Scientist: The target is a phosphoribosyltransferase domain-containing protein from Clostridia, possibly a single domain of it.

Target sequence: MYKDREEAGDELARVLQDYKNDESTLVLAIPRGGAVIASRISKALGIPWDFVVPKKIGAPHNPELAIGVVMQDGSVIVNENARFFLEVNESYLQQEKQRLYKEIQRRMQLYRKDRPYPELKDKRIILTDDGIATGFTVKGAIKFIRNKNPREIILAVPVAAPESLEELEPLVDRVVCPLRPRMFYAVGQFYEDFSQTTDEEVIRLFEKDSKGYDNLPSDK

Starting minibinder: SEEERRKIKIMTKLLRDFKLDLHEGLDRHRRNGEDVEAAERKFNEGMRKFNEYMATLDELEAAL

Predicted starting complex, target first:
Amino acid sequence: MYKDREEAGDELARVLQDYKNDESTLVLAIPRGGAVIASRISKALGIPWDFVVPKKIGAPHNPELAIGVVMQDGSVIVNENARFFLEVNESYLQQEKQRLYKEIQRRMQLYRKDRPYPELKDKRIILTDDGIATGFTVKGAIKFIRNKNPREIILAVPVAAPESLEELEPLVDRVVCPLRPRMFYAVGQFYEDFSQTTDEEVIRLFEKDSKGYDNLPSDK
Amino acid sequence: SEEERRKIKIMTKLLRDFKLDLHEGLDRHRRNGEDVEAAERKFNEGMRKFNEYMATLDELEAAL
């Protein structure tokens, strides 16, 4: 369907035109691929963007099986039923929480340097990524954002697994998702080019796109 | 009980997500041209664990 992440971001921006130049709207992207989407939205609408960096907590013997999410403020969501079903002990969870929090802080520093994080209170937040398969990291991001008392949360992604999107819809104020394919195996299947977005590209986009927004209110 | 059935629903969803994550990983390696044989082996190992967890979950549900 999409040629690449740039095209997908441009299509999302077209649907989001109502927010063009709105001084109270901010895009938050889940890196790395989400940064490309956010950069296109930001450029088209004349609004700033920044990062939200959720990290999955994987099961001890099956790291692909997510049992929790760590957020950049240290908040955590753990599915306690999954913990007991998979016999995950408290020591493992504490080690993974600390490890993942450090990795989140490293990534935030890499991308943002010493820029203060924007205040989210009373803002319209457009949360984006390049696609949603499970939605687990997106749920973590939504919880983090809600705790900052925004005016509203808009989930805007180019493509999503329908079942996952149904679970996310009640958690946000609006969903924008042009492509909701019945048969979904992986996000990359809906892109002709889905090569991995690099840290260097993310840094370059954010530095370029941040010019002109340096005076935004910061989280106190 | 109703609480136990709700817990089983939550676990079933987590296992569906596990399966999706396995497919995401394999797709990424195939598209990037990385060591596809190792990625397929990892996928097959993950699917075996998925089936084991599903069997355990079915046993728990049947005991209700």
């Amino acid at each position: 369907m999409y040629k690449d992440r740039e095209e997908a971001g441009d299509e999302l921006a077209r649907v989001l035109q109502d927010y063009k130049n709105d001084e109270s709207t901010l895009v938050l992207a889940i890196p790395r691929g989400g940064a490309v989407i956010a950069s296109r939205i930001s450029k088209a609408l004349g609004i700033p963007w920044d990062f939200v960096v959720p990290k999955k907590i994987g099961a001890p013997h099956n790291p692909e099986l997510a049992i929790g999410v760590v957020m950049q403020d240290g908040s955590v969501i753990v599915n306690e039923n999954a913990r007991f079903f998979l016999e995950v002990n408290e020591s493992y969870l504490q080690q993974e929480k600390q490890r993942l929090y450090k990795e989140i802080q490293r990534r935030m520093q890499l991308y943002r340097k010493d820029r203060p994080y924007p205040e989210l209170k009373d803002k319209r937040i457009i949360l984006t990524d390049d696609g949603i398969a499970t939605g687990f990291t997106v749920k973590g991001a939504i919880k983090f954002i809600r705790n900052k008392n925004p005016r509203e949360i808009i989930l805007a992604v180019p493509v999503a697994a329908p079942e996952s999107l149904e679970e996310l819809e009640p958690l946000v104020d609006r969903v924008v998702c042009p492509l909701r394919p019945r048969m979904f195996y992986a996000v990359g299947q809906f892109y002709e080019d889905f090569s991995q977005t690099t840290d260097e590209e993310v840094i370059r986009l954010f530095e370029k796109d941040s010019k002109g927004y340096d005076n935004l209110p910061s989280d106190k | 009980s109703e609480e136990e059935r709700r817990k089983i629903k939550i676990m079933t969803k987590l296992l569906r997500d596990f399966k999706l994550d396995l497919h995401e990983g394999l797709d990424r390696h195939r598209r990037n041209g990385e060591d596809v044989e190792a990625a397929e082996r990892k996928f097959n190992e993950g699917m075996r664990k998925f089936n084991e967890y599903m069997a355990t979950l079915d046993e728990l549900e049947a005991a209700l």

Colleague: Every structure and binding outcome here is a computational prediction, and none comes from an assay.

Scientist: What does Arg31→His/Leu60→Met do to the binder?

Colleague: It is predicted to boost binding, so it becomes the parent for further substitutions. In the first helix, His31 keeps arginine's hydrogen bond to the backbone of target Gly188 and adds packing against Phe194, plausibly a good partner for a ring. In the second, Met60 meets target Phe85 as leucine does. Either could contribute.

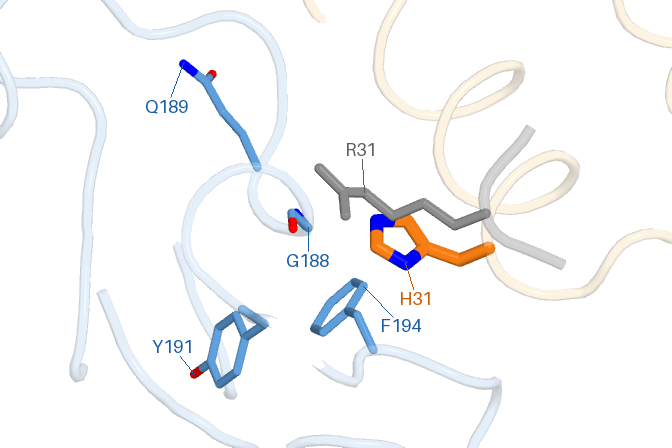
Arg31→His near target Gly188 and Phe194, with the old side chain gray, the new one orange and target residues blue. Throughout, dashed lines are the polar contacts of just the one model drawn; a bond that most other predictions lack is treated as absent in the text.

Scientist: And Leu14→Val/Asp17→Gln/Leu20→Val, all in the first helix?

Colleague: This mutant is predicted to bind more weakly. Val14 loses target Leu65, and Val20 trades Phe184 and Tyr185 for Ala133, while Gln17 stays against Thr134. The valines may be too short to reach those hydrophobic partners.

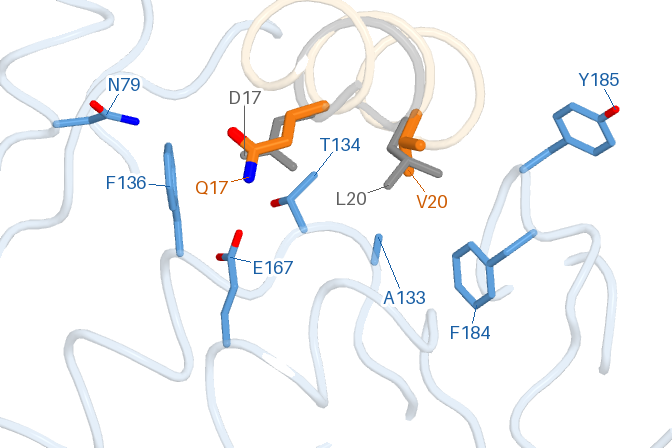
Leu20→Val and Asp17→Gln near target Thr134, Phe184 and Tyr185.

Scientist: What about Phe18→Leu/His31→Arg?

Colleague: That is expected to reduce affinity. Arg31 preserves histidine's contacts, but Leu18 holds only Leu65 of the target loop, giving up Asn62 and Glu64. The missing aromatic ring is the likelier cause.

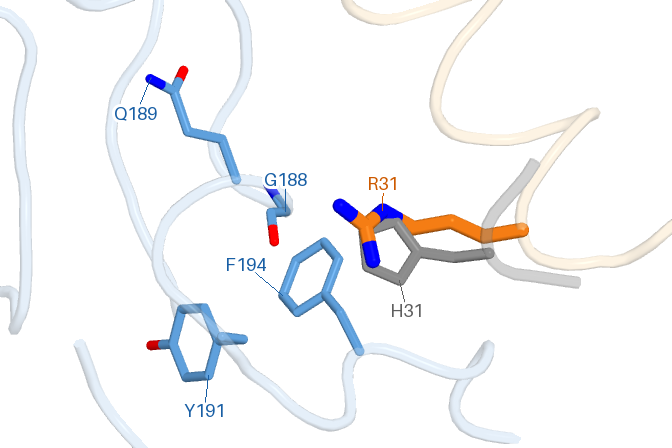
His31→Arg near target Gly188 and Phe194.

Scientist: How does Lys7→Arg/Thr12→Arg/Phe18→Tyr fare?

Colleague: It is predicted to bind more tightly and is carried forward. Tyr18 retains phenylalanine's packing and adds a hydrogen bond to target Asn62. Arg7 leaves target Phe84 and Phe85 and only grazes Asn81, while position 12 has no lasting contact either way. Tyrosine's hydroxyl is a plausible, unproven explanation.

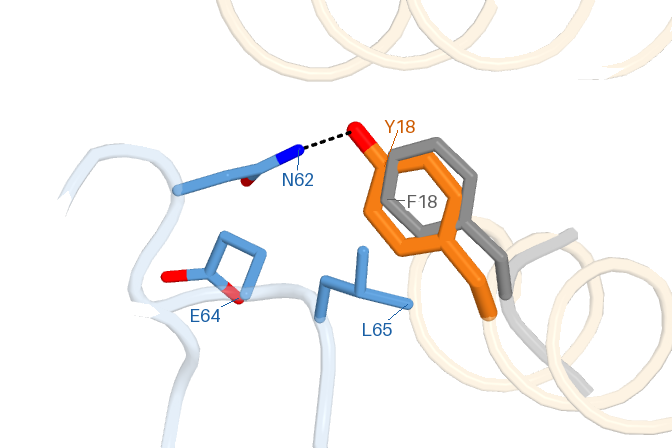
Phe18→Tyr beside target Asn62, Glu64 and Leu65.

Scientist: Next, Asp21→Met/Glu24→Trp/His31→Met?

Colleague: Binding is predicted to diminish sharply. Met21 swaps a salt bridge with target Lys56 for packing on Thr134. Trp24 keeps Ala186 but loses Ala133 and glutamate's hydrogen bond to the Val187 backbone, and Met31 disengages. The greasier side chains apparently cannot replace these polar anchors.

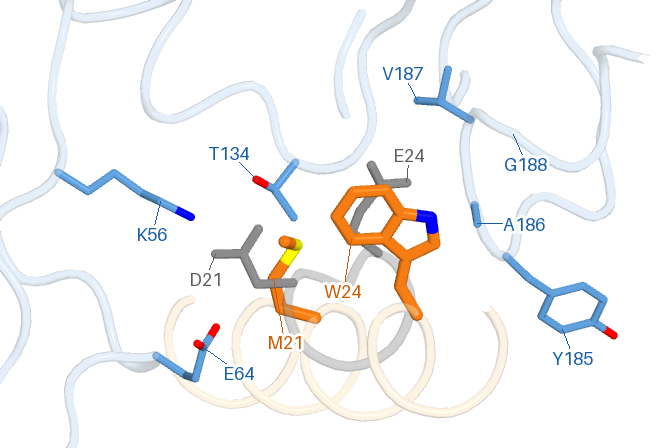
Glu24→Trp and Asp21→Met near target Lys56, Ala186 and Val187.

Scientist: And Glu24→Trp/Tyr53→Phe?

Colleague: This mutant is predicted to bind far more weakly. Trp24 merely brushes target Ala186. In the binder's second helix, Phe53 lacks the hydroxyl that bonds to target Asn62 and also loses Leu65 and Leu86. Binder Tyr18 lets go of Asn62 too, so both sites may suffer.

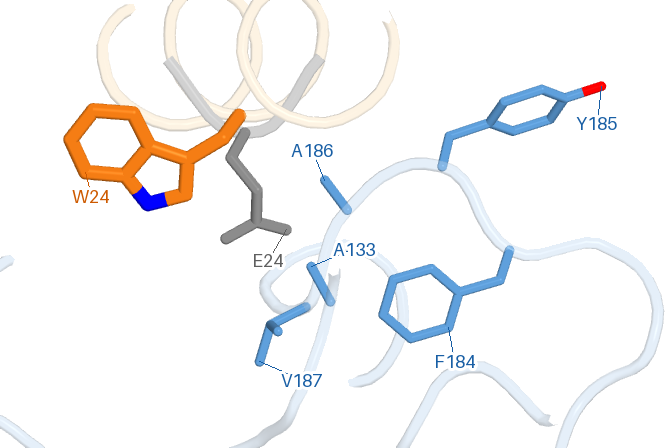
Glu24→Trp near target Ala133, Ala186 and Val187.

Scientist: What happens with Met11→His/Asp17→Leu?

Colleague: A large reduction in affinity is expected. Met11 lies along a target helix at Asn81, Ala82 and Phe85, whereas His11 reaches only Phe85. Leu17 still meets Thr134. A rigid, polar ring may fit that helix less well than flexible methionine.

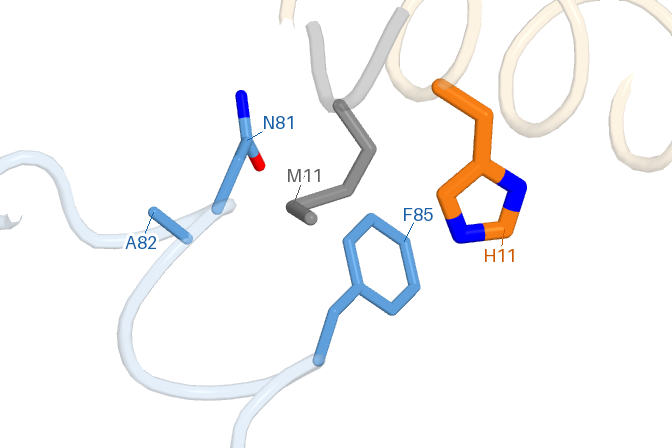
Met11→His beside target Asn81, Ala82 and Phe85.

Scientist: How about Leu14→Asp/Asn32→Arg?

Colleague: It is predicted to diminish binding. Asp14 hydrogen-bonds to target Asn79 but abandons Leu65, Ala82 and Phe136, a hydrophobic patch probably ill suited to a charge. Arg32 bonds to target Gln196, replacing asparagine's bond to that residue's backbone.

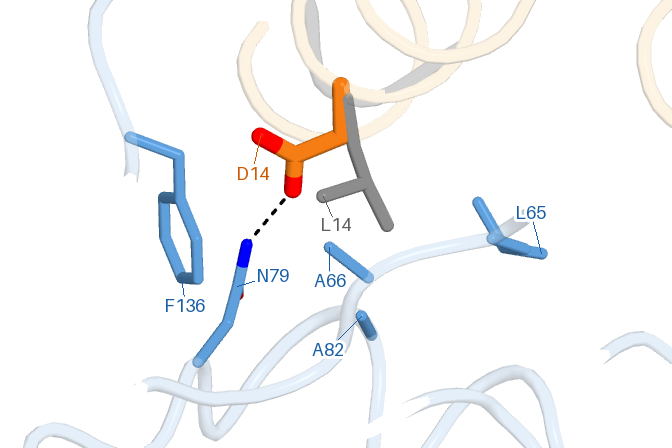
Leu14→Asp among target Leu65, Asn79, Ala82 and Phe136.

Scientist: Then Met11→Asp/Asp21→Tyr/Asp27→Phe?

Colleague: Much weaker binding is predicted. Asp11 exchanges methionine's contacts for target Phe84, and Tyr21 rests on Glu64, forfeiting the Lys56 salt bridge. Phe27 adds target Gln189 to its contacts, evidently too little to compensate.

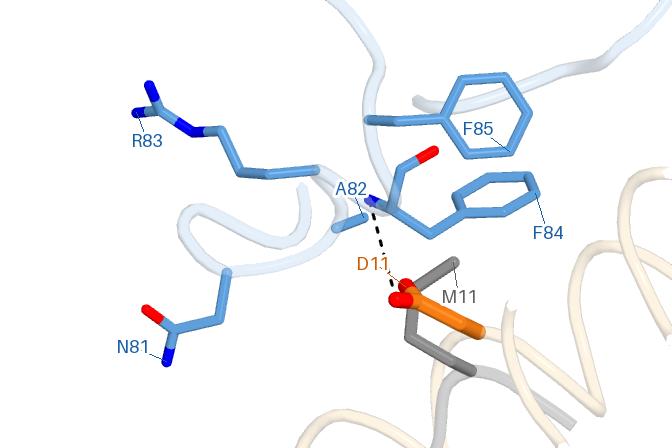
Met11→Asp near target Asn81, Phe84 and Phe85.

Scientist: What does Met11→Trp/Asn32→Lys give?

Colleague: The mutant is expected to reduce affinity. Trp11 keeps target Asn81 and Phe85 but misses Ala82, perhaps through its bulk. Lys32 hardly reaches target Gln196, and both that backbone hydrogen bond and binder His31's bond to Gly188 disappear.

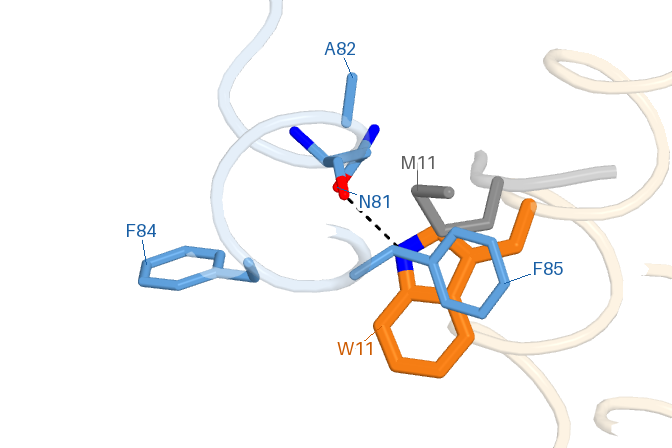
Met11→Trp beside target Asn81, Ala82 and Phe85.

Scientist: And Asp17→Leu/Asp27→His?

Colleague: Predicted binding is essentially unchanged, so the parent stays. Leu17 adds target Phe136 and His27 adds Gln189, but binder His31 shifts from Gly188 to Glu192 and Asp193, and Asn32 loses its bond to Gln196. These may cancel out. Leu17 appears tolerable, which points to His11 in the earlier pairing.

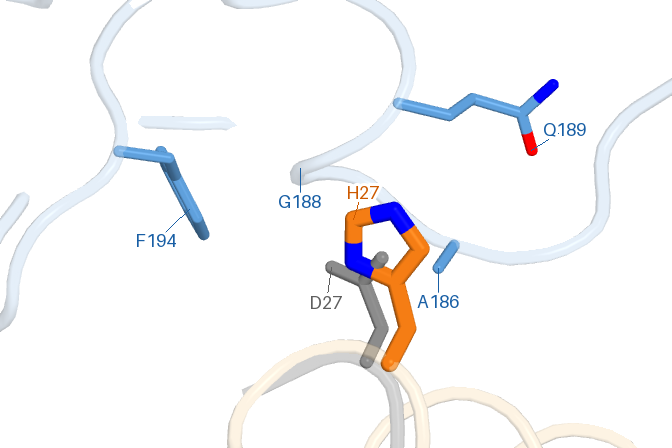
Asp27→His near target Ala186, Gly188 and Gln189.

Scientist: What of Leu14→Phe/Asp17→Glu/Glu24→Arg?

Colleague: This is predicted to diminish binding greatly. Phe14 trades target Phe136 for Ala66. Glu17 comes near target Glu167, and Arg24 loses the Val187 backbone bond and approaches Lys56. Both put like charges together, so repulsion probably adds to the lost anchor.

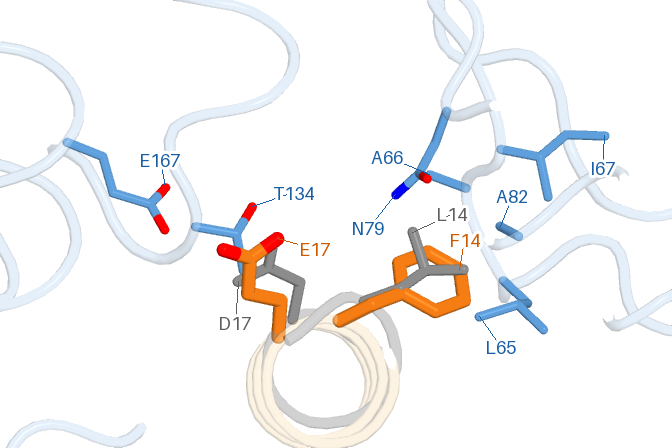
Leu14→Phe and Asp17→Glu near target Leu65, Ala66, Thr134 and Glu167.

Scientist: How does Glu4→Met/Ile10→Ala compare with the parent?

Colleague: It is expected to enhance affinity, and becomes the new parent. Early in the first helix, Glu4 has no stable contact, but Met4 settles against target Phe84 and Phe85. Ala10 meets Asn81 as isoleucine does. Binder Arg7 now hydrogen-bonds to Asn81 and joins both rings, though Met11 loses Asn81 and Ala82. Covering the rings may help, or the smaller alanine may let the helices settle together.

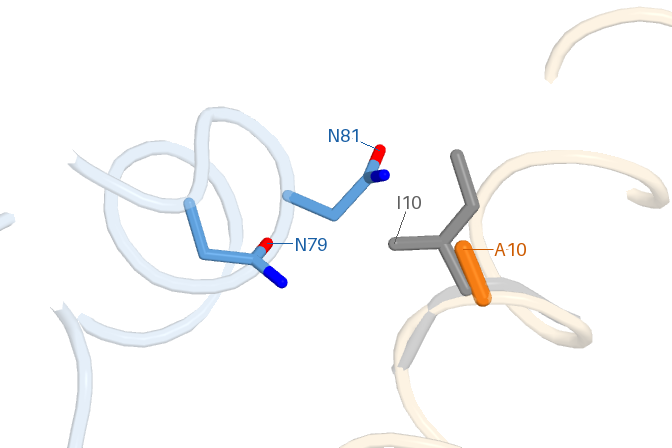
Ile10→Ala near target Asn79 and Asn81.

Scientist: Next, Tyr18→Leu/Glu24→Val/Leu57→Met?

Colleague: This mutant is predicted to bind more weakly. Leu18 loses target Asn62, and Val24 keeps only Ala186, since neither side chain can hydrogen-bond. Met57, in the second helix, still meets target Phe85, so the polar losses seem more important.

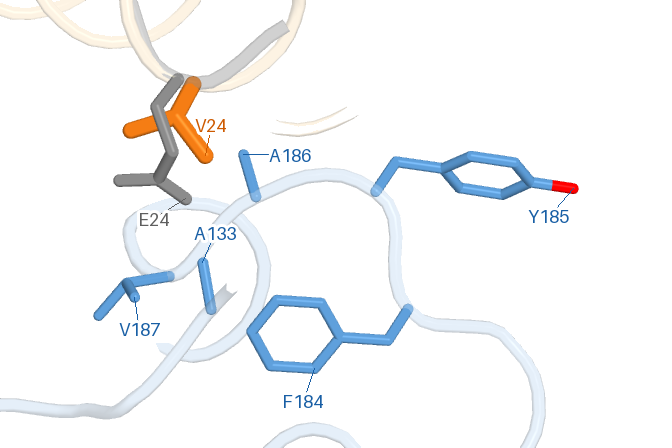
Glu24→Val near target Ala133, Ala186 and Val187.

Scientist: And Asp21→Asn/Leu57→Ile?

Colleague: Affinity is expected to be reduced. Asn21 hydrogen-bonds to target Lys56 and the Glu64 backbone, but lacks the charge for a salt bridge, which may matter. Ile57 keeps target Phe85, although binder Met4 slips off Phe84 and Phe85, so the cause is uncertain.

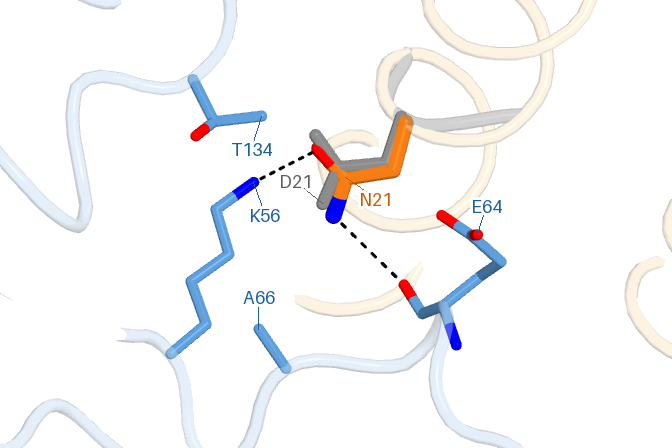
Asp21→Asn near target Lys56 and Glu64.

Scientist: What about Asp21→Tyr/Glu24→Ile?

Colleague: It is predicted to bind much more weakly. Tyr21 hydrogen-bonds to target Lys56 and packs against it and Thr134, while Ile24 retains only Ala186. The salt bridge and the Val187 backbone bond vanish together, again suggesting that packing cannot stand in for these carboxylates.

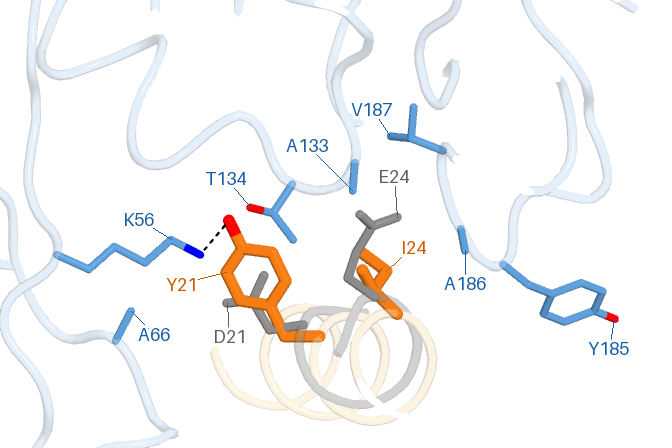
Glu24→Ile and Asp21→Tyr near target Lys56, Thr134 and Val187.

Scientist: And Leu15→Ile/Tyr18→Arg/Tyr53→Leu?

Colleague: That is predicted to diminish binding. Ile15 loses a marginal contact with target Leu65. Arg18 keeps Leu65 but turns toward Ala66 and Phe136, and Leu53 moves from Leu65 to Leu86. Both tyrosine hydrogen bonds to target Asn62 are gone, probably loosening the hold on that loop.

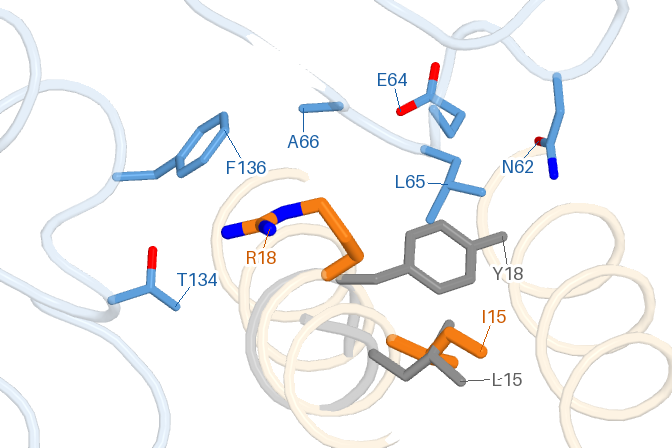
Tyr18→Arg and Leu15→Ile near target Asn62, Leu65 and Phe136.

Scientist: Which design is best overall?

Colleague: The one carrying Glu4→Met/Lys7→Arg/Ile10→Ala/Thr12→Arg/Phe18→Tyr/Arg31→His/Leu60→Met. It is predicted to bind far more tightly than the starting design, with a confidently modelled interface.

Final sequence: SEEMRRRIKAMRKLLRDYKLDLHEGLDRHRHNGEDVEAAERKFNEGMRKFNEYMATLDEMEAAL

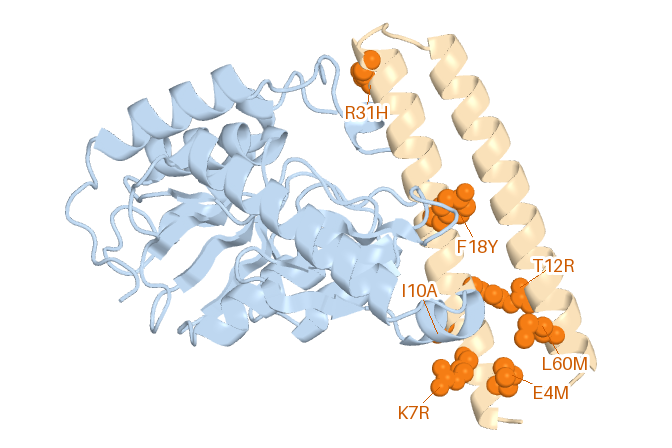
The final complex, with the target pale blue, the binder pale orange and side chains that differ from the start as orange spheres.

Scientist: So what does this target want from a binder?

Colleague: The predictions favor hydrophobic packing combined with specific polar anchors, though no substitution is tested alone. Binder Met4, Arg7, Met11, Leu57 and Met60 offer flexible aliphatic chains to the target helix around Phe85. Leucine suits position 14, against target Leu65, Ala82 and Phe136, and position 20, against Thr134 and Phe184.

For anchors, they favor tyrosines at binder positions 18 and 53 bonding to target Asn62, aspartate at 21 pairing with Lys56, and glutamate at 24 bonding to the Val187 backbone. His31 and Asn32 reach the backbone of target Gly188 and Gln196, while positions 17 and 27 seem more permissive.

They disfavor removing the carboxylates at 21 and 24, placing rings or a negative charge at 11, replacing leucine at 14 with something shorter, bulkier or acidic, and giving up the hydrogen bonds to target Asn62.